The target is a chemoreceptor zinc-binding domain-containing protein from Nitrosomonadales.

Target sequence: MQLIRERVGQESGNSPQPVERAHDHAFIGIDFVEVAESHVLFFGRVKDYLNGEPLDAGADLSEFDRNCELERWLQGVGTKRFGQLRSFARLRDAHAEFHNLATDVLAMIHAGSWIAAEHMRKNELSQALRRVLITLTELNESIRKQGAGVS

Starting nanobody sequence: EVQLVESGGGLVQPGGSLRLSCAASGFTLSDYVISWVRQAPGKGLEWIGVIATDGSTFYNPSLKSLVTISRDNSKNTLYLQMNSLRAEDTATYYCARERSERYPGGRPGFDIWGQGTTVTVSS

Co-folded model of the target and the binder:
Amino acid sequence: MQLIRERVGQESGNSPQPVERAHDHAFIGIDFVEVAESHVLFFGRVKDYLNGEPLDAGADLSEFDRNCELERWLQGVGTKRFGQLRSFARLRDAHAEFHNLATDVLAMIHAGSWIAAEHMRKNELSQALRRVLITLTELNESIRKQGAGVS
Amino acid sequence: EVQLVESGGGLVQPGGSLRLSCAASGFTLSDYVISWVRQAPGKGLEWIGVIATDGSTFYNPSLKSLVTISRDNSKNTLYLQMNSLRAEDTATYYCARERSERYPGGRPGFDIWGQGTTVTVSS
Repeated sequence: MQLIRERVGQESGNSPQPVERAHDHAFIGIDFVEVAESHVLFFGRVKDYLNGEPLDAGADLSEFDRNCELERWLQGVGTKRFGQLRSFARLRDAHAEFHNLATDVLAMIHAGSWIAAEHMRKNELSQALRRVLITLTELNESIRKQGAGVS
Repeated sequence: EVQLVESGGGLVQPGGSLRLSCAASGFTLSDYVISWVRQAPGKGLEWIGVIATDGSTFYNPSLKSLVTISRDNSKNTLYLQMNSLRAEDTATYYCARERSERYPGGRPGFDIWGQGTTVTVSS
């Protein structure tokens, strides 16, 4: 039923839309939009803190590293279902680099190296964030294509 | 009078190694956060790495495999070891002291710079 409606919505005779079923969040096991947003928010909190804004009570920037939903998915369900995709490996590498740089920025802040921390945040960490966002999009597309090939 | 004085620069062939020194006087080096920074001809400043008061080191990721920062507290001297040098590493190299006792509500900054030492990588 859903497949037929998608074909009609795409004008006469276009390719079927089994790709949308491959994007089922229950099968994928993670919401790519939500995790992209969480990484952007973390980056913004680090930026604001380095610019002099206090953290909320109980907030711990290091909690992001310890409790990253994307990292758990990459180490578990993501690897089992998509570990063979080159786009998955690229996301895993980009994500690891982002967290390694974030850890370094936070350690610099703790050690009082504020100028170095802001330099790394503004340049290397920012570029690593962009790569995470790009590779998330690439993986989502690879999953769409895989579903289209199977259905 | 507090000073930082860099030395050890010079001409080196590609693939070579060089160790730069940063001697501190008028203050105890291990009480402050110290960075190495470089400036290639016609370019802006590029941060190389930092040593914190507890001895922790952090590096610019693009340079991490090429450089090592160390400190000898008995000589009040900081070192930058550079390996596998390339022509693009030609620059003036500075050490700079970060103000560790920030003013209330103040921003971090370098309050003391050395004069720099020039490294030229050329065949």

All structures and effects on binding here are computational predictions, and none is measured.

Trial 1 is E98T, in the nanobody's CDR3. Its predicted affinity trails that of the current lead, which is the starting sequence. Threonine replaces a flexible, charged side chain with a short, neutral one. Neither design docks reliably in the model, so the loss can't be tied to a particular contact.

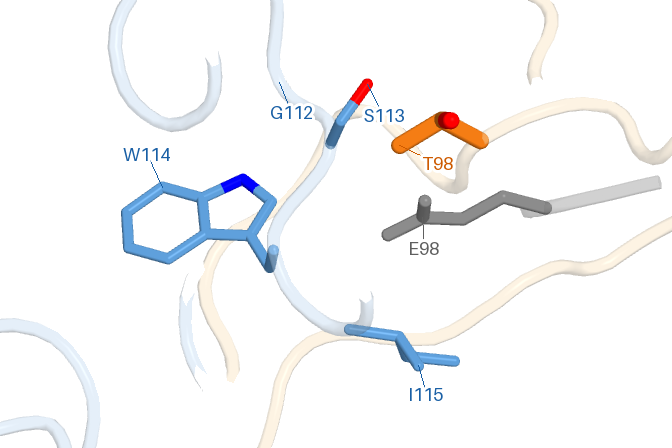
E98T, with the old side chain in gray, the new one in orange, and target residues G112, S113, W114 and I115 in blue. Here and below, any dashes link polar atoms that lie close in one sampled model; the text follows the consensus of the predictions, so the two can differ.

Trial 2 is E98G, under which predicted affinity goes down. Glycine removes the side chain and loosens the backbone. Either change could matter, but there is no dependable binding geometry to tell them apart.

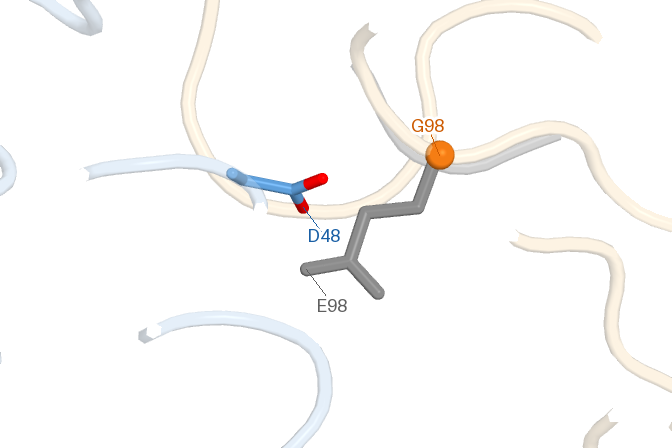
E98G with target D48, the old binder laid onto the new pose.

Trial 3 is F58Y+R102E+P108F, and there is reason to expect weaker binding. It adds a hydroxyl in CDR2, while in CDR3 it reverses a charge and trades a rigid proline for an aromatic ring. The binder's placement stays uncertain, and no single mutation can be blamed.

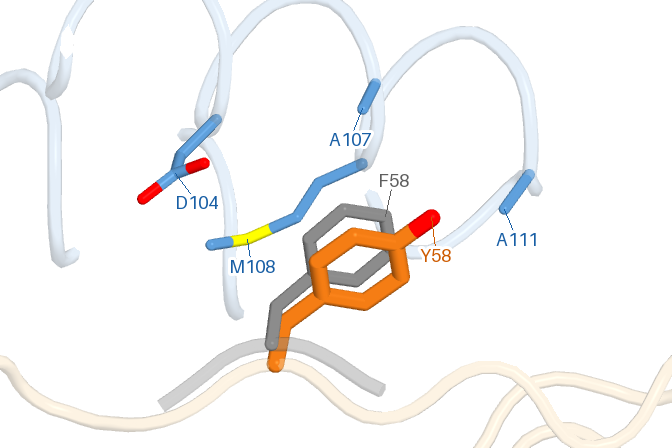
F58Y with target D104, A107, M108 and A111.

Trial 4 tests F58V alone, and its modelled affinity falls short of the current lead's. Valine is hydrophobic but much smaller than phenylalanine. This suggests that hydrophobicity alone is not enough at this CDR2 position, though there are no trustworthy contacts to check that against.

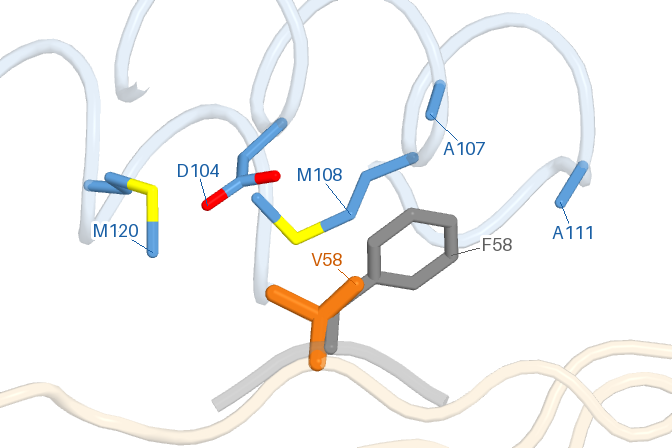
F58V with target D104, A107, M108, A111 and M120.

Under trial 5, V33Y+F58H, computed affinity drops. A small CDR1 side chain becomes a bulky aromatic, and the CDR2 ring becomes smaller and more polar. With the docking unresolved, the cause remains open.

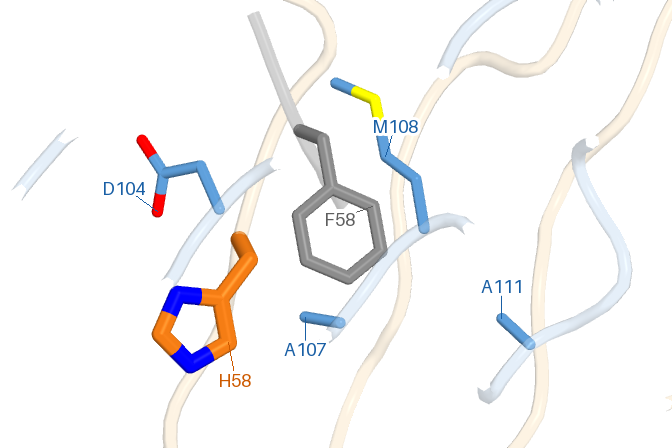
F58H with target D104, A107, M108 and A111.

Trial 6, V33Y+R107H, is expected to weaken binding. Here the CDR1 tyrosine comes with a shorter, mostly neutral replacement for a CDR3 arginine. Both designs containing V33Y lose, but neither isolates it or gives a credible interface.

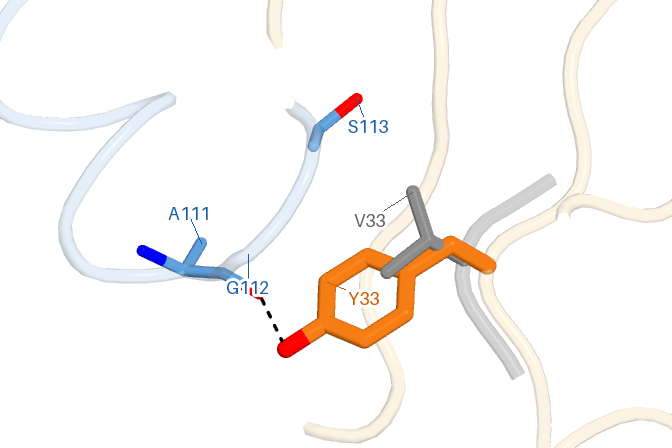
V33Y with target A111, G112 and S113.

Trial 7 is V33A+F58L, whose predicted affinity lags behind the current lead's. Both mutations trim nonpolar side chains, which may leave less surface to bury. The complex is too uncertain to confirm this.

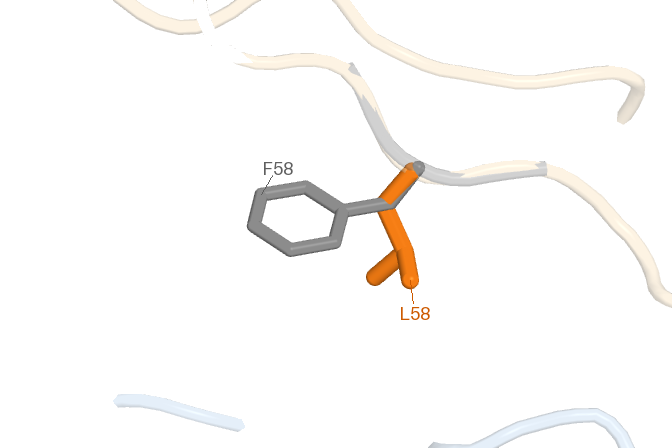
F58L, with the old binder laid onto the new pose and no target residue near enough to draw.

With trial 8, F58K+E98S+P108W, modelled affinity goes down. CDR2 swaps an aromatic for a positive charge, and CDR3 loses an acid and gains a large indole. Again, no reliable contacts explain the result.

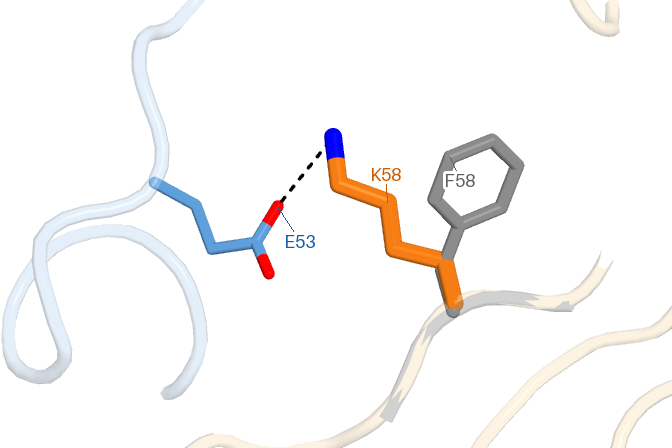
F58K with target E53, the old binder superposed on the new pose.

Trial 9 is A52I+F58N+E98D, and the expectation is weaker binding. CDR2 gains bulk at one position and polarity at another, while aspartate keeps the CDR3 charge on a shorter arm. These effects can't be separated, and the binder still has no settled position. The starting sequence remains the current lead.

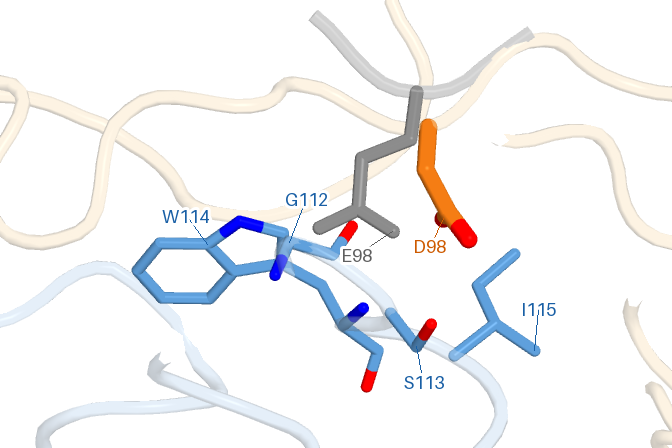
E98D with target G112, S113, W114 and I115, the old binder laid onto the new pose.

Trial 10 is Y103L, in CDR3. Its predicted affinity exceeds that of the current lead, so it is carried forward. The model now places the nanobody well enough to read contacts, yet L103 itself has no consistent contact with the target. The benefit may be indirect, perhaps through the shape the loop adopts with leucine in place of tyrosine.

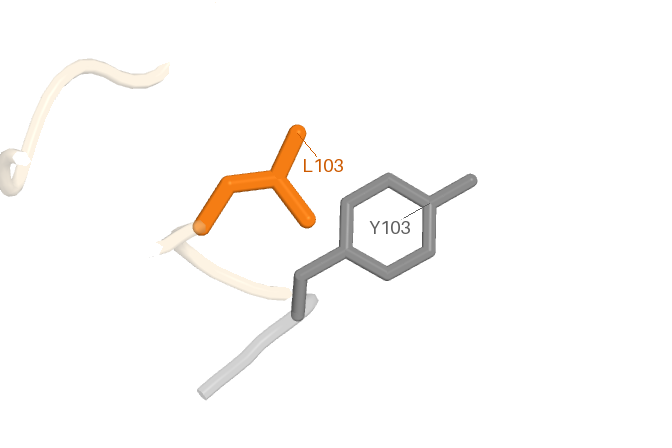
Y103L, with no target residue close enough to draw.

Under trial 11, V33P+L103Y, predicted affinity falls. In the current lead, binder V33 rests against target S113, whereas the variant has no clear binding mode. Proline could distort CDR1, but this trial also undoes Y103L, which might account for the loss by itself.

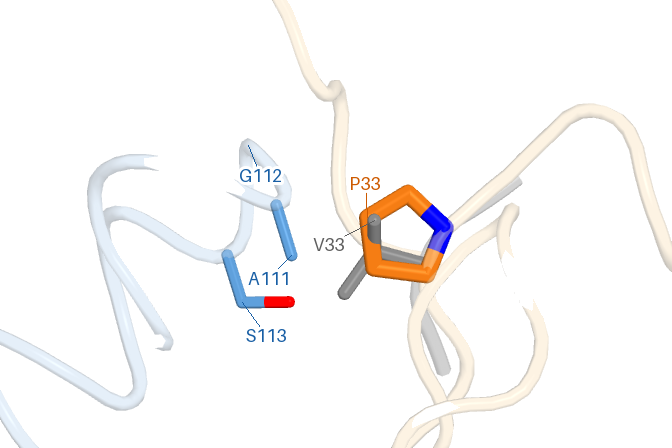
V33P with target A111, G112 and S113.

Trial 12 is F58I+R102W, and there is reason to expect much weaker binding. Beforehand, binder F58 lies against target A107, M108 and A111, a nonpolar helical patch that suits a broad, flat ring. Binder R102 hydrogen-bonds to the backbone of target Y49 and leans on target W114. Afterwards the docking is unreliable. Isoleucine may cover the patch poorly, or the rigid tryptophan may not fit where a flexible arginine does.

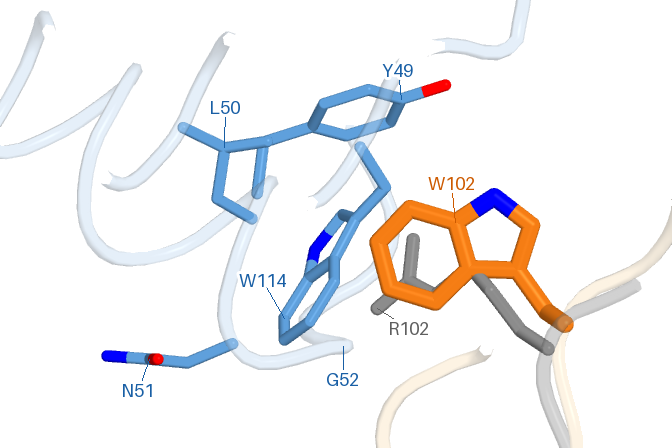
R102W with target Y49, L50, N51, G52 and W114.

Trial 13 is E98S alone, and its computed affinity trails the current lead's by a wide margin. Binder E98 sits against target S113, W114 and I115 and hydrogen-bonds to the backbone of the latter two. With serine, the model can no longer place the nanobody with confidence.

Target W114 and I115 lie at the start of a helix, where backbone NH groups typically lack partners and welcome a carboxylate. Serine probably has neither the reach nor the charge for this job. That reading also fits the losses with threonine and glycine, and with the combination containing the shorter aspartate.

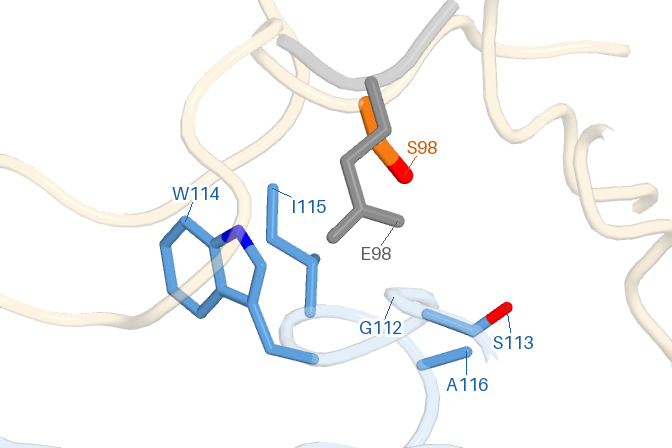
E98S with target G112, S113, W114, I115 and A116.

Under trial 14, R102L+R107G in CDR3, predicted affinity goes up sharply, and this becomes the current lead. Binder position 102 gives up its hydrogen bond to the target Y49 backbone, and the leucine instead nestles against target Y49, L50 and W114. Binder R107 has no persistent contact to lose, and the glycine replacing it just grazes target L50 and N51.

The interface shifts elsewhere too. Binder G105 gains a backbone-to-backbone hydrogen bond with target N51, and binder F58 picks up target S113 while leaving target A107. Binder V50 and P61 lose their contacts with target S113 and M120, respectively. Plausibly, leucine suits the hydrophobic cluster better than a charged arginine, while glycine lets the loop approach target N51. Neither mutation is tested alone, so the credit belongs to the pair.

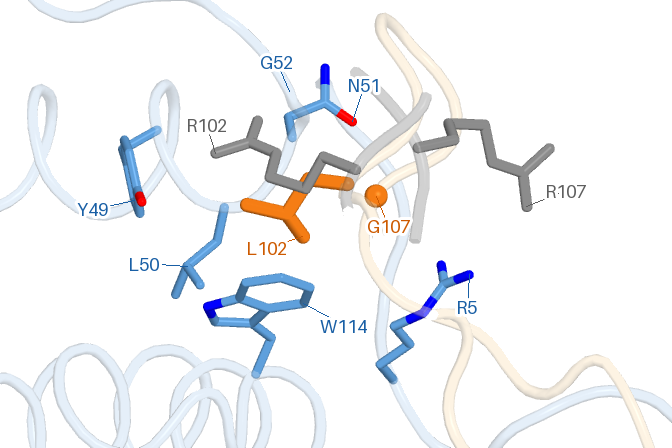
R102L+R107G with target Y49, L50, N51 and W114, the old binder laid onto the new pose.

Trial 15, E98F+R99W, is expected to make binding far weaker. In the current lead's CDR3, E98 hydrogen-bonds to the backbone of target W114 and I115, while R99 only brushes target W114. The variant has no dependable placement. Phenylalanine cannot accept those hydrogen bonds, which is a likely cause given E98S, although the neighbouring tryptophan could add crowding.

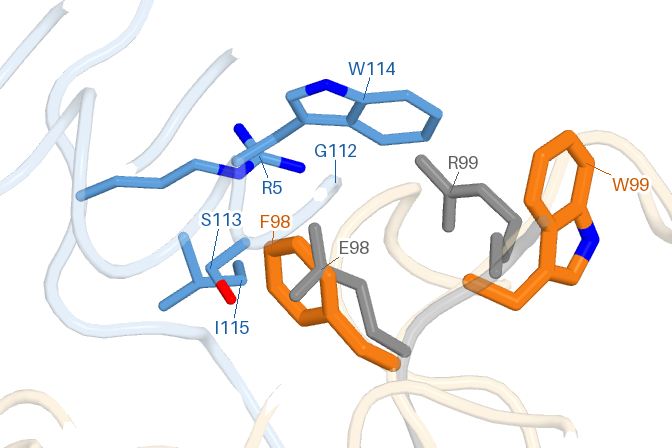
E98F+R99W with target G112, S113, W114 and I115, the variant laid onto the earlier pose.

Trial 16 is S100T+L102E, both in CDR3, and its predicted affinity is far below the current lead's. Binder S100 makes only glancing contact with target W114, whereas binder L102 engages target Y49, L50 and W114. After the mutations, the docking becomes uncertain. Putting a charge against that nonpolar cluster looks like the larger problem, but threonine's branching might also disturb the loop.

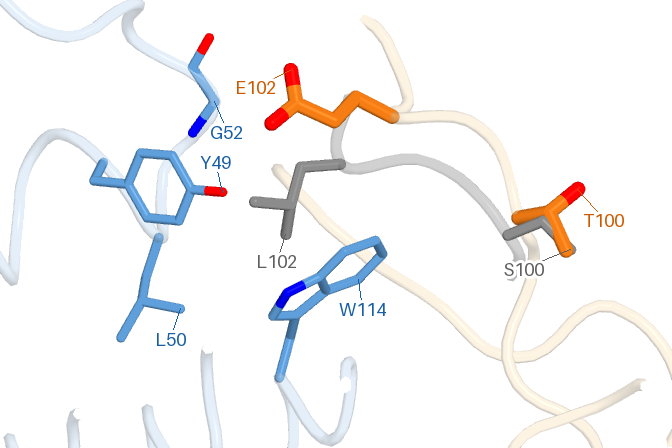
S100T+L102E with target Y49, L50, G52 and W114, the variant laid onto the earlier pose.

Under trial 17, D31S+S56T+G106Q, modelled affinity goes up, and all three mutations are kept. Binder positions 31 in CDR1 and 56 in CDR2 have no lasting target contact before or after. In CDR3, G106 only skims target N51, while Q106 forms a backbone-to-backbone hydrogen bond with it. Because that bond does not use the side chain, glutamine may help by restricting the loop's flexibility. Indirect contributions from the other two mutations can't be excluded.

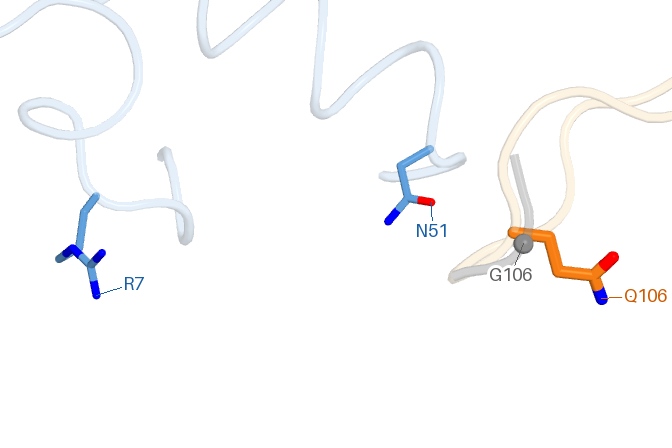
G106Q with target R7 and N51.

The best design overall is the one from trial 17, carrying D31S+S56T+R102L+Y103L+G106Q+R107G. It is predicted to bind far better than the start, with moderate confidence in the modelled interface.

Final sequence: EVQLVESGGGLVQPGGSLRLSCAASGFTLSSYVISWVRQAPGKGLEWIGVIATDGTTFYNPSLKSLVTISRDNSKNTLYLQMNSLRAEDTATYYCARERSELLPGQGPGFDIWGQGTTVTVSS

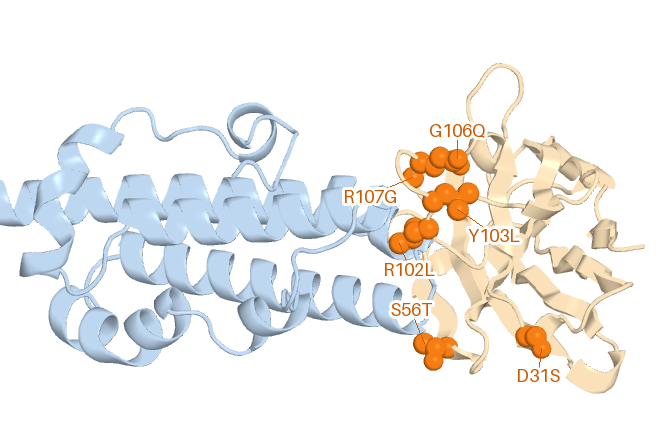
The final complex, with the target in pale blue, the binder in pale orange and the side chains that differ from the start as orange spheres.

Against this target, the predictions favor a binder that gathers around target W114 and I115. The best-supported requirement is glutamate at binder position 98, long enough to reach their backbone. Leucine is the preferred residue at binder 102, against target Y49, L50 and W114, though its gain comes paired with glycine at 107. Leucine also beats tyrosine at binder 103, apparently indirectly. Further along CDR3, the favored loop presents the backbone of G105, Q106 and G107 to target N51.

Around that core, the predictions favor keeping phenylalanine at binder 58, against target M108, A111 and S113. A compact V33 also meets target S113, although it is only varied in combinations. Binder P108 lies against target W114, I115 and E118, and binder F110 against target I115. The framework takes part as well, through positions never mutated here: W47 touches target I115, A116 and H119, N60 hydrogen-bonds to target H119, and P61 meets target E124.

The changes the predictions most clearly discourage are shortening and neutralizing binder E98 and shrinking binder F58 to valine. On the weaker evidence of combined mutations, they also argue against the other replacements tried at those two positions, glutamate or tryptophan at binder 102, and large aromatics at binder 33 or 108.